# Fitting an antibody to a heavy-metal-associated domain

An arginine stood out from one helix of the target, a positive charge amid a run of hydrophobic side chains. The target was a heavy-metal-associated domain-containing protein from Sphingomonadaceae, and the binder was an antibody Fv that met this arginine with both chains. All structures and binding verdicts here came from computation, not from measurement.

Target sequence: MMSRSIEGSTQSEETLSTMENGMETLDANMLLFSVKGMTCGSCAAHIERAVREVPGVVDVSVDRPTNQVRIKTSSDTGQADIFVRAIALAGYVAKRVAP

Starting antibody: VH: QVQLVQSGAEVKKPGSSVKVSCKASGGTFSRHYLGWVRQAPGQGLEWVGSVFLTNGRTNYARKFQGRVTITADKSSNIAYMELTSLRFEDTAVYYCARMPLVLKKLKGSSPEDYEDVWGQGTTVTVSS VL: QSALTQPPSASGSPGQSVTISCTGTYNDDGNGMIVSWYQQHAGKVPKLMIFEVTERSSGVPDRFSGSKSGNTASLTVSGLQAEDEADYYCSSLDLDTLRYVFGGGTKLTVL

Backbone model:
């Protein structure tokens, strides 16, 4: 099953497309970091603002309970260290979480 | 365009405290990591600590932990370094400087964000 | 890393190349060693020459170059000139702690 058209009688494209597109190709555009020092209510906003200053950021999600930051980029360059440094500029320590 | 101007020389007795100021003018200094670096006579450079001007977070060299306090007043663009329990070996020139934690590719960055900036230094002499 | 080791001195004649080393312990768990190089003439404030291992600061001529291999960063000064005579310090930022450390400095003499 290759597409979202699974609800269609010919062939659903949605299920296959979601599985194929969600497997690996966009993983280079999705980065996950563990961030130390997220102890305050405003920490998430500070980190999100710092990350969004990096060109090519599409989405940022900060999960305070897990101390994790998920970043989606428009490019698959996979340069994780720019985000570590951007988060450092906000005063926080980040490490990339290995898949 | 950003300039750092420090307070004047200080002569202090052992066991006392000193507070050195560093005033920033021109430009958007708040995006940077302001550091204090000292140099004893005839010696090399030694990092004391730094502060992020955006949120006031500080980091100190282990050697100075417990004796140094670095603060910043955003409204006046002045940072301070206070060193307590002074010893003869604290005699040095104390510089404030932009620490090189700058990313070339950030949005809204300008050539000024990459310029090296040092204060003129403040001589602190600890003697009896 | 808590210490950076530099040679205490280096020398060269005008027009030659000189390389100054800076050796420390590299932390490899996703936080790279960020190395900077500073020049200090006698009686003057330090001047940032190189940041982020290889990037020249504004106004620094391209005869100054930085590199890194393993735990050793290097500053190379090519086309040595008399005004290059100064003290040179490396520094590194530890991204795990956001702390800096300086090397002990290298006195460069132009013969």

Residues are numbered sequentially along each chain, not by an antibody scheme. Each step mutated the parent, meaning the best design up to that point.

## Step 1: Light-chain Leu95Phe and Leu98Phe

Two CDR-L3 leucines became phenylalanines. Light-chain Leu95 had rested on target Val84, and light-chain Leu98 on target Ala88 and Val93. Compared with the parent, the pair produced looser predicted binding and was dropped. The complex could not be modelled reliably. The rings may have been too bulky for this patch, though neither could be blamed individually.

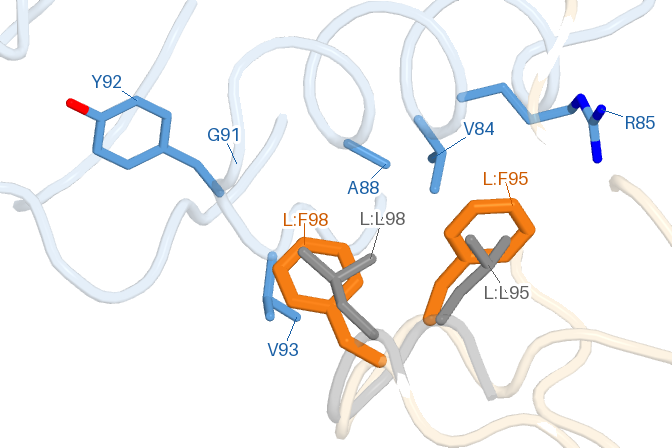
Light-chain Leu95Phe and Leu98Phe near target Val84, Ala88 and Val93, with old side chains gray, new ones orange and target residues blue. Only one of the repeated predictions is pictured each time, with dashes for its possible hydrogen bonds; the discussion ignores those that don't recur across predictions.

## Step 2: Light-chain Leu95Arg

Light-chain Leu95, the partner of target Val84, was changed alone to arginine. Scored against the parent, the variant was predicted to bind worse and was discarded. Its placement was uncertain, but a long cation plausibly suited neither the hydrophobic valine nor the neighboring target Arg85.

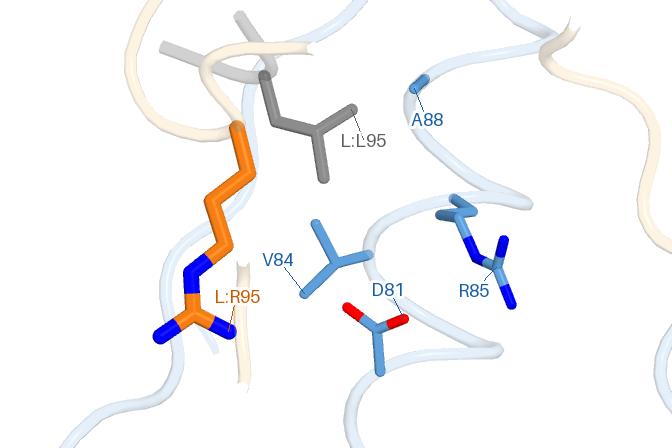
Light-chain Leu95Arg with target Asp81, Val84, Arg85 and Ala88.

## Step 3: Heavy-chain Arg57Val

In CDR-H2, valine replaced heavy-chain Arg57, which had lain against target Gly91 and Tyr92. The predicted effect on binding was neutral, and the parent stayed. Valine only grazed target Gly91, suggesting that the arginine's length and charge had added little.

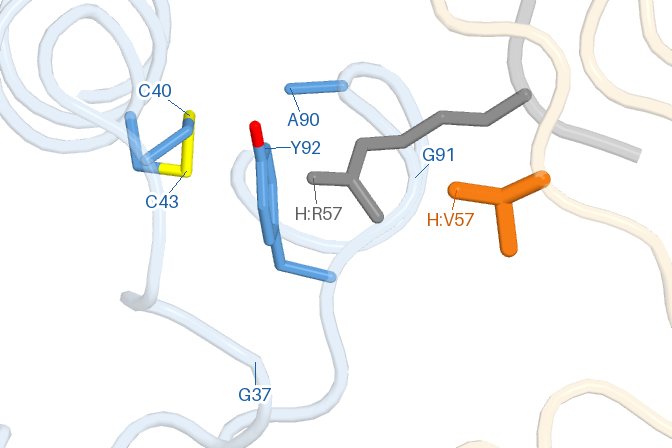
Heavy-chain Arg57Val near target Ala90, Gly91 and Tyr92.

## Step 4: Heavy-chain Arg31Leu

Heavy-chain Arg31 in CDR-H1, which formed a salt bridge with target Glu53, became leucine. The variant was expected to bind about as well as the parent and was not kept.

Leucine found no lasting partner, and heavy-chain Leu103 lost target Ala86. However, heavy-chain Val102 now met target Leu89, and the backbone of heavy-chain Gly108 hydrogen-bonded to target Glu53. These gains may have compensated, or the bridge may have been worth little, as is common for ion pairs exposed to water.

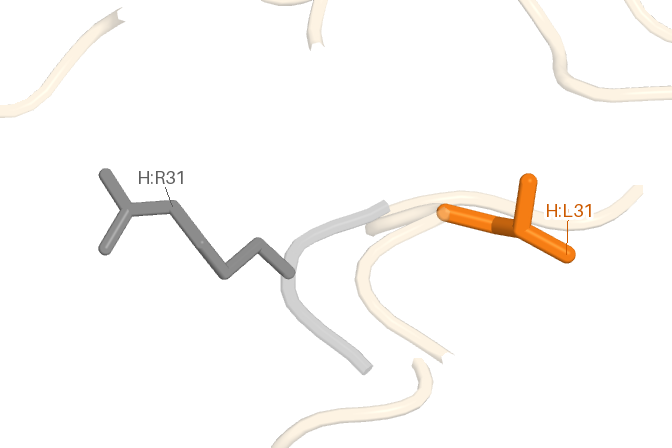
Heavy-chain Arg31Leu, with the old binder laid onto the new pose and no target residue near enough to draw.

## Step 5: Light-chain Leu98Glu

Glutamate replaced light-chain Leu98, which had sat against target Ala88 and Val93. Relative to the parent, this produced far looser predicted binding, and it was rejected. No dependable pose emerged. A likely cause was the cost of stripping water from a carboxylate to press it onto a nonpolar surface.

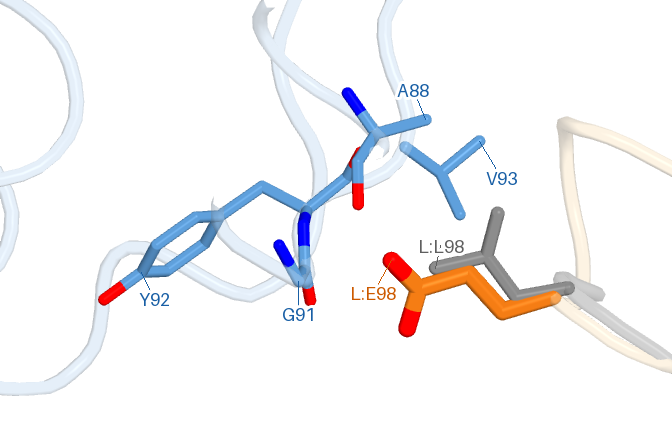
Light-chain Leu98Glu laid onto the parent's pose, beside target Ala88, Gly91, Tyr92 and Val93.

## Step 6: Heavy-chain Leu106Phe and light-chain Leu98Ile

Heavy-chain Leu106 in CDR-H3, touching target Glu53 and Val54, became phenylalanine, while light-chain Leu98, on target Ala88 and Val93, became isoleucine. The variant's computed binding was judged equivalent to the parent's, so neither mutation was adopted.

Phenylalanine kept the old contacts and added target Ala86 and Leu89. Isoleucine held only target Val93, and heavy-chain Phe52 also lost target Ala88. A gain may have cancelled a loss, or both hydrophobic swaps may simply have been tolerated.

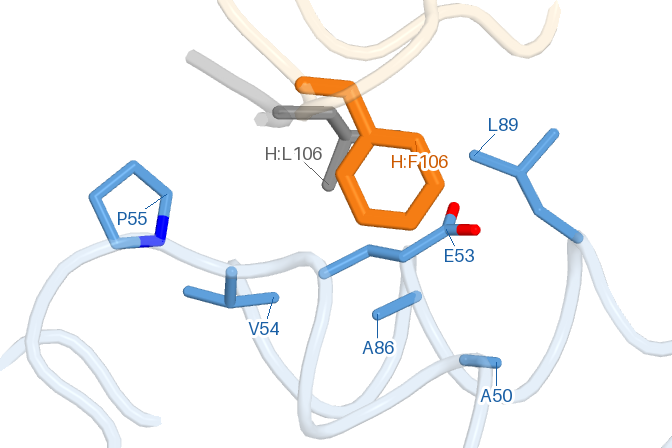
Heavy-chain Leu106Phe among target Glu53, Val54, Ala86 and Leu89.

## Step 7: Heavy-chain Lys105Glu

This mutation reversed the charge of heavy-chain Lys105, a CDR-H3 residue that leaned on target Ile82. Its predicted effect was a large improvement, and the variant became the parent.

Glutamate still leaned on target Ile82, while light-chain Asn31 gained contact with target Val84 and a hydrogen bond to the backbone of target Ala94. With target Arg85 nearby, the reversal probably turned repulsion into attraction, although no new salt bridge appeared. Charges can influence each other without touching.

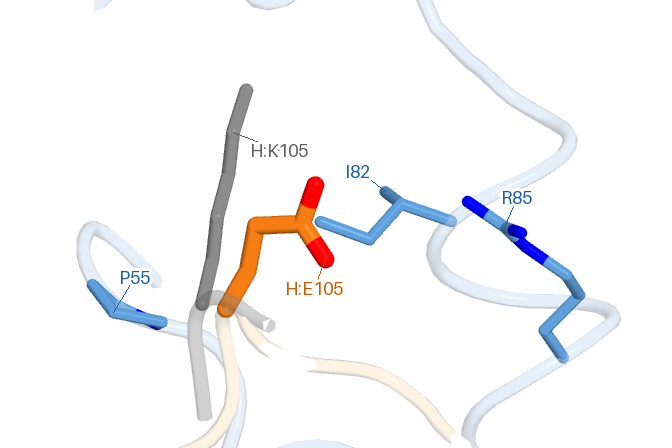
Heavy-chain Lys105Glu with target Pro55, Ile82 and Arg85.

## Step 8: Light-chain Asp96Ser

Serine replaced light-chain Asp96 in CDR-L3, which had begun in a salt bridge with target Lys95 but now merely lay against it. The variant was expected to match the parent's binding and was set aside. Serine brushed target Lys36 and Val93, and light-chain Asn31 lost both recent contacts. Their apparent dispensability hinted that they had not driven the previous gain.

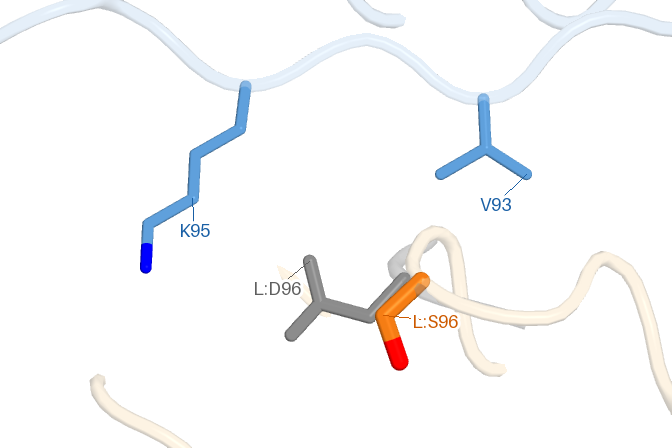
Light-chain Asp96Ser beside target Val93 and Lys95.

## Step 9: Heavy-chain Asn55Ser and Arg57Asn

Two CDR-H2 side chains were shortened. Heavy-chain Asn55 had hydrogen-bonded to the backbone of target Ala90. In this parent, heavy-chain Arg57 bonded to the backbone of target Gly91 and lay against that residue and target Tyr92. Together the mutations produced tighter predicted binding, and both were carried forward.

Asparagine preserved the arginine's contacts, while serine kept the bond to target Ala90 and added contacts with target His46 and Tyr92. Compact polar residues may have let the loop settle more snugly, but their separate contributions remained unknown.

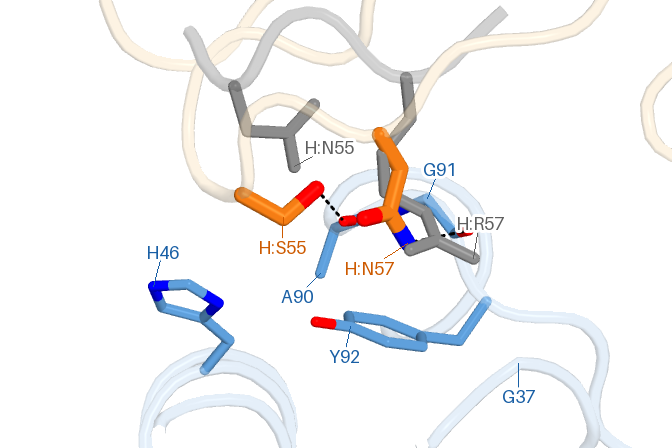
Heavy-chain Asn55Ser and Arg57Asn with target His46, Ala90, Gly91 and Tyr92.

## Step 10: Light-chain Asp96Ser

The same serine mutation was made in the new parent, where light-chain Asp96 only skimmed target Lys36 and Val93. Its modelled binding was judged equivalent, and aspartate stayed. Serine skimmed the same residues, and light-chain Asn31 again let go of target Val84 and Ala94. The acid seemed optional in both backgrounds.

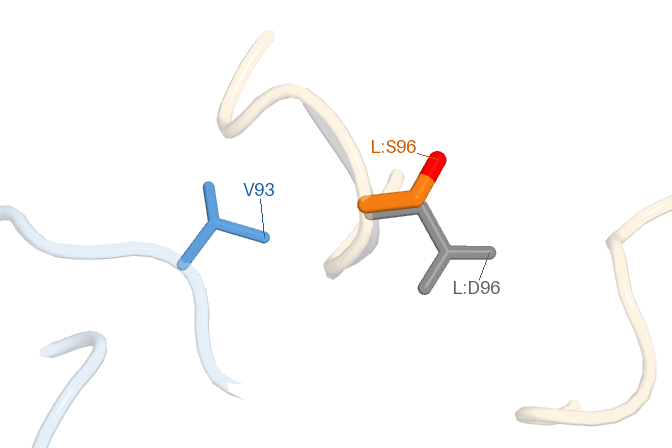
Light-chain Asp96Ser next to target Val93.

## Step 11: Heavy-chain Leu101Ala and light-chain Leu98Met

Alanine replaced heavy-chain Leu101 in CDR-H3, which had covered target Ala88 and Leu89. Methionine replaced light-chain Leu98, by now touching target Ala88, Gly91, Tyr92 and Val93. The predicted effect was a reduction in binding, so the parent stood.

Alanine retained only target Leu89, and methionine only target Ala88 and Val93. Heavy-chain Phe52 lost target Ala88, and heavy-chain Ser55 lost target His46 and its bond to target Ala90, although heavy-chain Asn57 gained a bond to the backbone of target Gly37. Packing seemed to loosen across several loops, and either mutation could have been responsible.

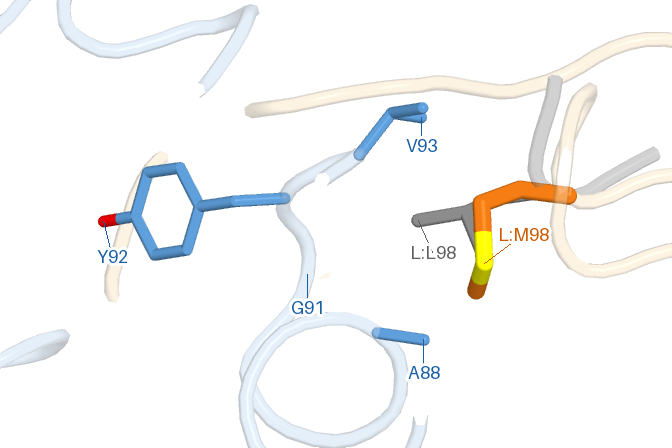
Light-chain Leu98Met with target Ala88, Gly91, Tyr92 and Val93.

## Step 12: Heavy-chain Leu101Tyr

Heavy-chain Leu101, on target Ala88 and Leu89, was now changed alone to tyrosine. The variant was expected to bind as well as the parent and was not retained.

Tyrosine made no consistent contact. Heavy-chain Thr54 reached target His46 and Ala90, and light-chain Asp29 formed a salt bridge with target Lys95, while some contacts with target Ile82, Gly91 and Ala94 lapsed. The leucine thus appeared replaceable, perhaps because the interface could readjust.

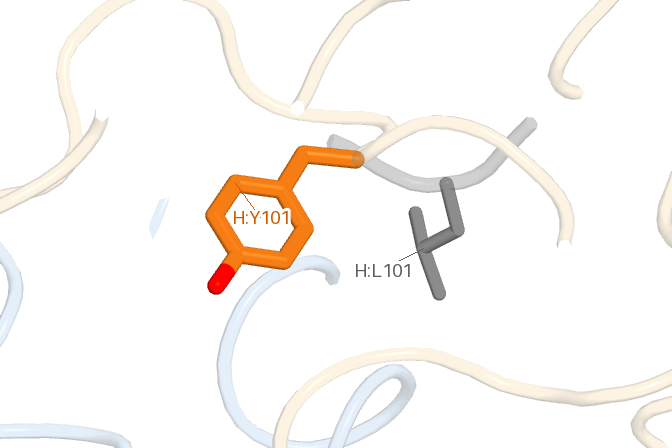
Heavy-chain Leu101Tyr, with the old binder laid onto the new pose and no target residue within drawing range.

## Step 13: Heavy-chain Tyr33Pro

In CDR-H1, proline replaced heavy-chain Tyr33, which had no stable contact with the target. Compared with the parent, this produced tighter predicted binding, and the variant took its place.

Proline just reached target Leu89, and light-chain Asn31 lost target Val84. These contacts did not explain the gain. Proline restricts the backbone and may have steadied the loop, or removing the large ring may have relieved crowding.

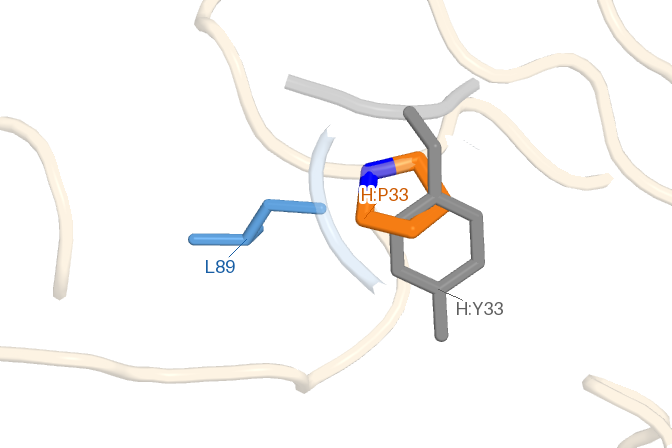
Heavy-chain Tyr33Pro near target Leu89.

## Step 14: Light-chain Leu93Phe

Light-chain Leu93, a CDR-L3 residue without a regular target partner, became phenylalanine. Scored against the parent, its predicted binding was equivalent, and leucine remained. The ring also stayed off the target. Light-chain Asp96 regained its salt bridge with target Lys95, again suggesting that this pairing mattered little.

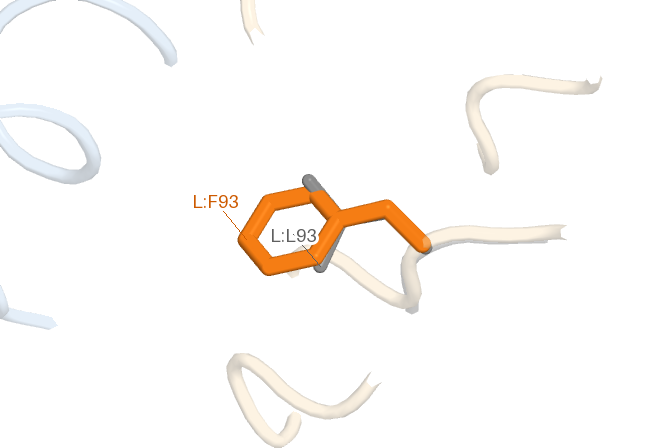
Light-chain Leu93Phe, with no target residue close enough to show.

## Step 15: Heavy-chain Tyr114Leu

Leucine replaced heavy-chain Tyr114 in CDR-H3, which had made no persistent target contact. The computed effect on binding was neutral, leaving the parent unchanged. Leucine made none either. Heavy-chain Leu103 lost target Ile82, and heavy-chain Lys107 lost target Pro55 and a bond to the backbone of target Arg52, so those contacts were probably minor.

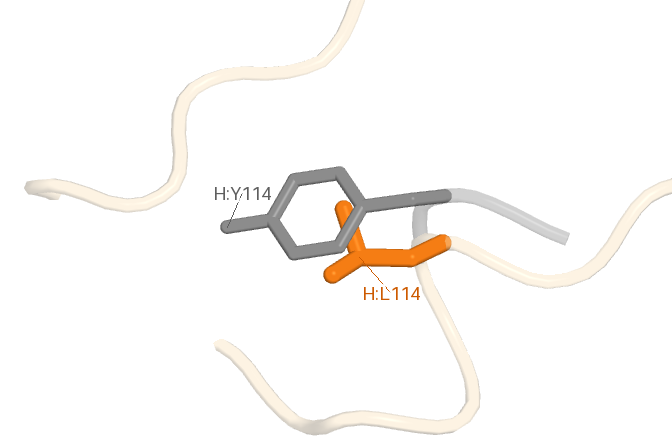
Heavy-chain Tyr114Leu, with no target residue near enough to appear.

## Step 16: Heavy-chain Ser109Val

Heavy-chain Ser109, another CDR-H3 residue with no settled target contact, became valine. The variant was expected to bind about as tightly as the parent and was not adopted. Valine likewise found no partner. Heavy-chain Phe52 lost target Ala88 and Leu89, and heavy-chain Leu103 lost the latter too. The contacts did not explain why these losses carried no evident cost.

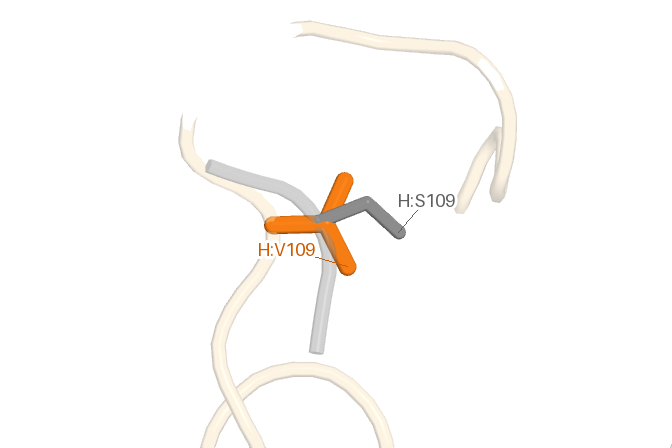
Heavy-chain Ser109Val, with no target residue in drawing range.

## What the predictions favored

The best design carried heavy-chain Tyr33Pro, Asn55Ser, Arg57Asn and Lys105Glu, with the light chain unchanged. It was predicted to bind far better than the starting antibody, and its interface was modelled with confidence.

Final antibody: VH: QVQLVQSGAEVKKPGSSVKVSCKASGGTFSRHPLGWVRQAPGQGLEWVGSVFLTSGNTNYARKFQGRVTITADKSSNIAYMELTSLRFEDTAVYYCARMPLVLKELKGSSPEDYEDVWGQGTTVTVSS VL: QSALTQPPSASGSPGQSVTISCTGTYNDDGNGMIVSWYQQHAGKVPKLMIFEVTERSSGVPDRFSGSKSGNTASLTVSGLQAEDEADYYCSSLDLDTLRYVFGGGTKLTVL

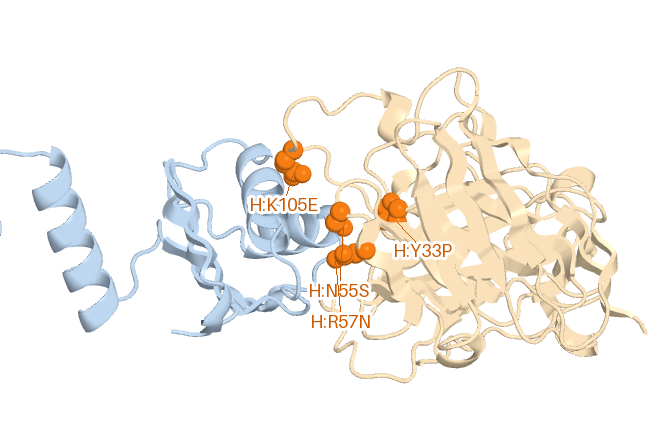
The whole final complex, with the target pale blue, the antibody pale orange and side chains that differ from the start as orange spheres.

The modelled interface centered on hydrophobic cover for the target helix from Ile82 to Ala90 and the loop after it. Heavy-chain Phe52, Leu101 and Leu103 and light-chain Leu95 and Leu98 supplied that cover. Light-chain Glu52 paired with target Arg85, while heavy-chain Leu106 and Lys107 held the edge around target Glu53.

The predictions favored an acid at heavy-chain 105, near target Arg85, and proline at heavy-chain 33. They also favored a compact polar pair at heavy-chain 55 and 57, able to hydrogen-bond to the target backbone. The salt bridges from heavy-chain Arg31 and light-chain Asp96 appeared optional.

The choices to avoid were lysine at heavy-chain 105, arginine at light-chain 95 and especially glutamate at light-chain 98. Phenylalanines at both light-chain sites were also disfavored, as was heavy-chain Ala101 combined with light-chain Met98. At light-chain 95 and 98, nothing tried was predicted to improve on leucine.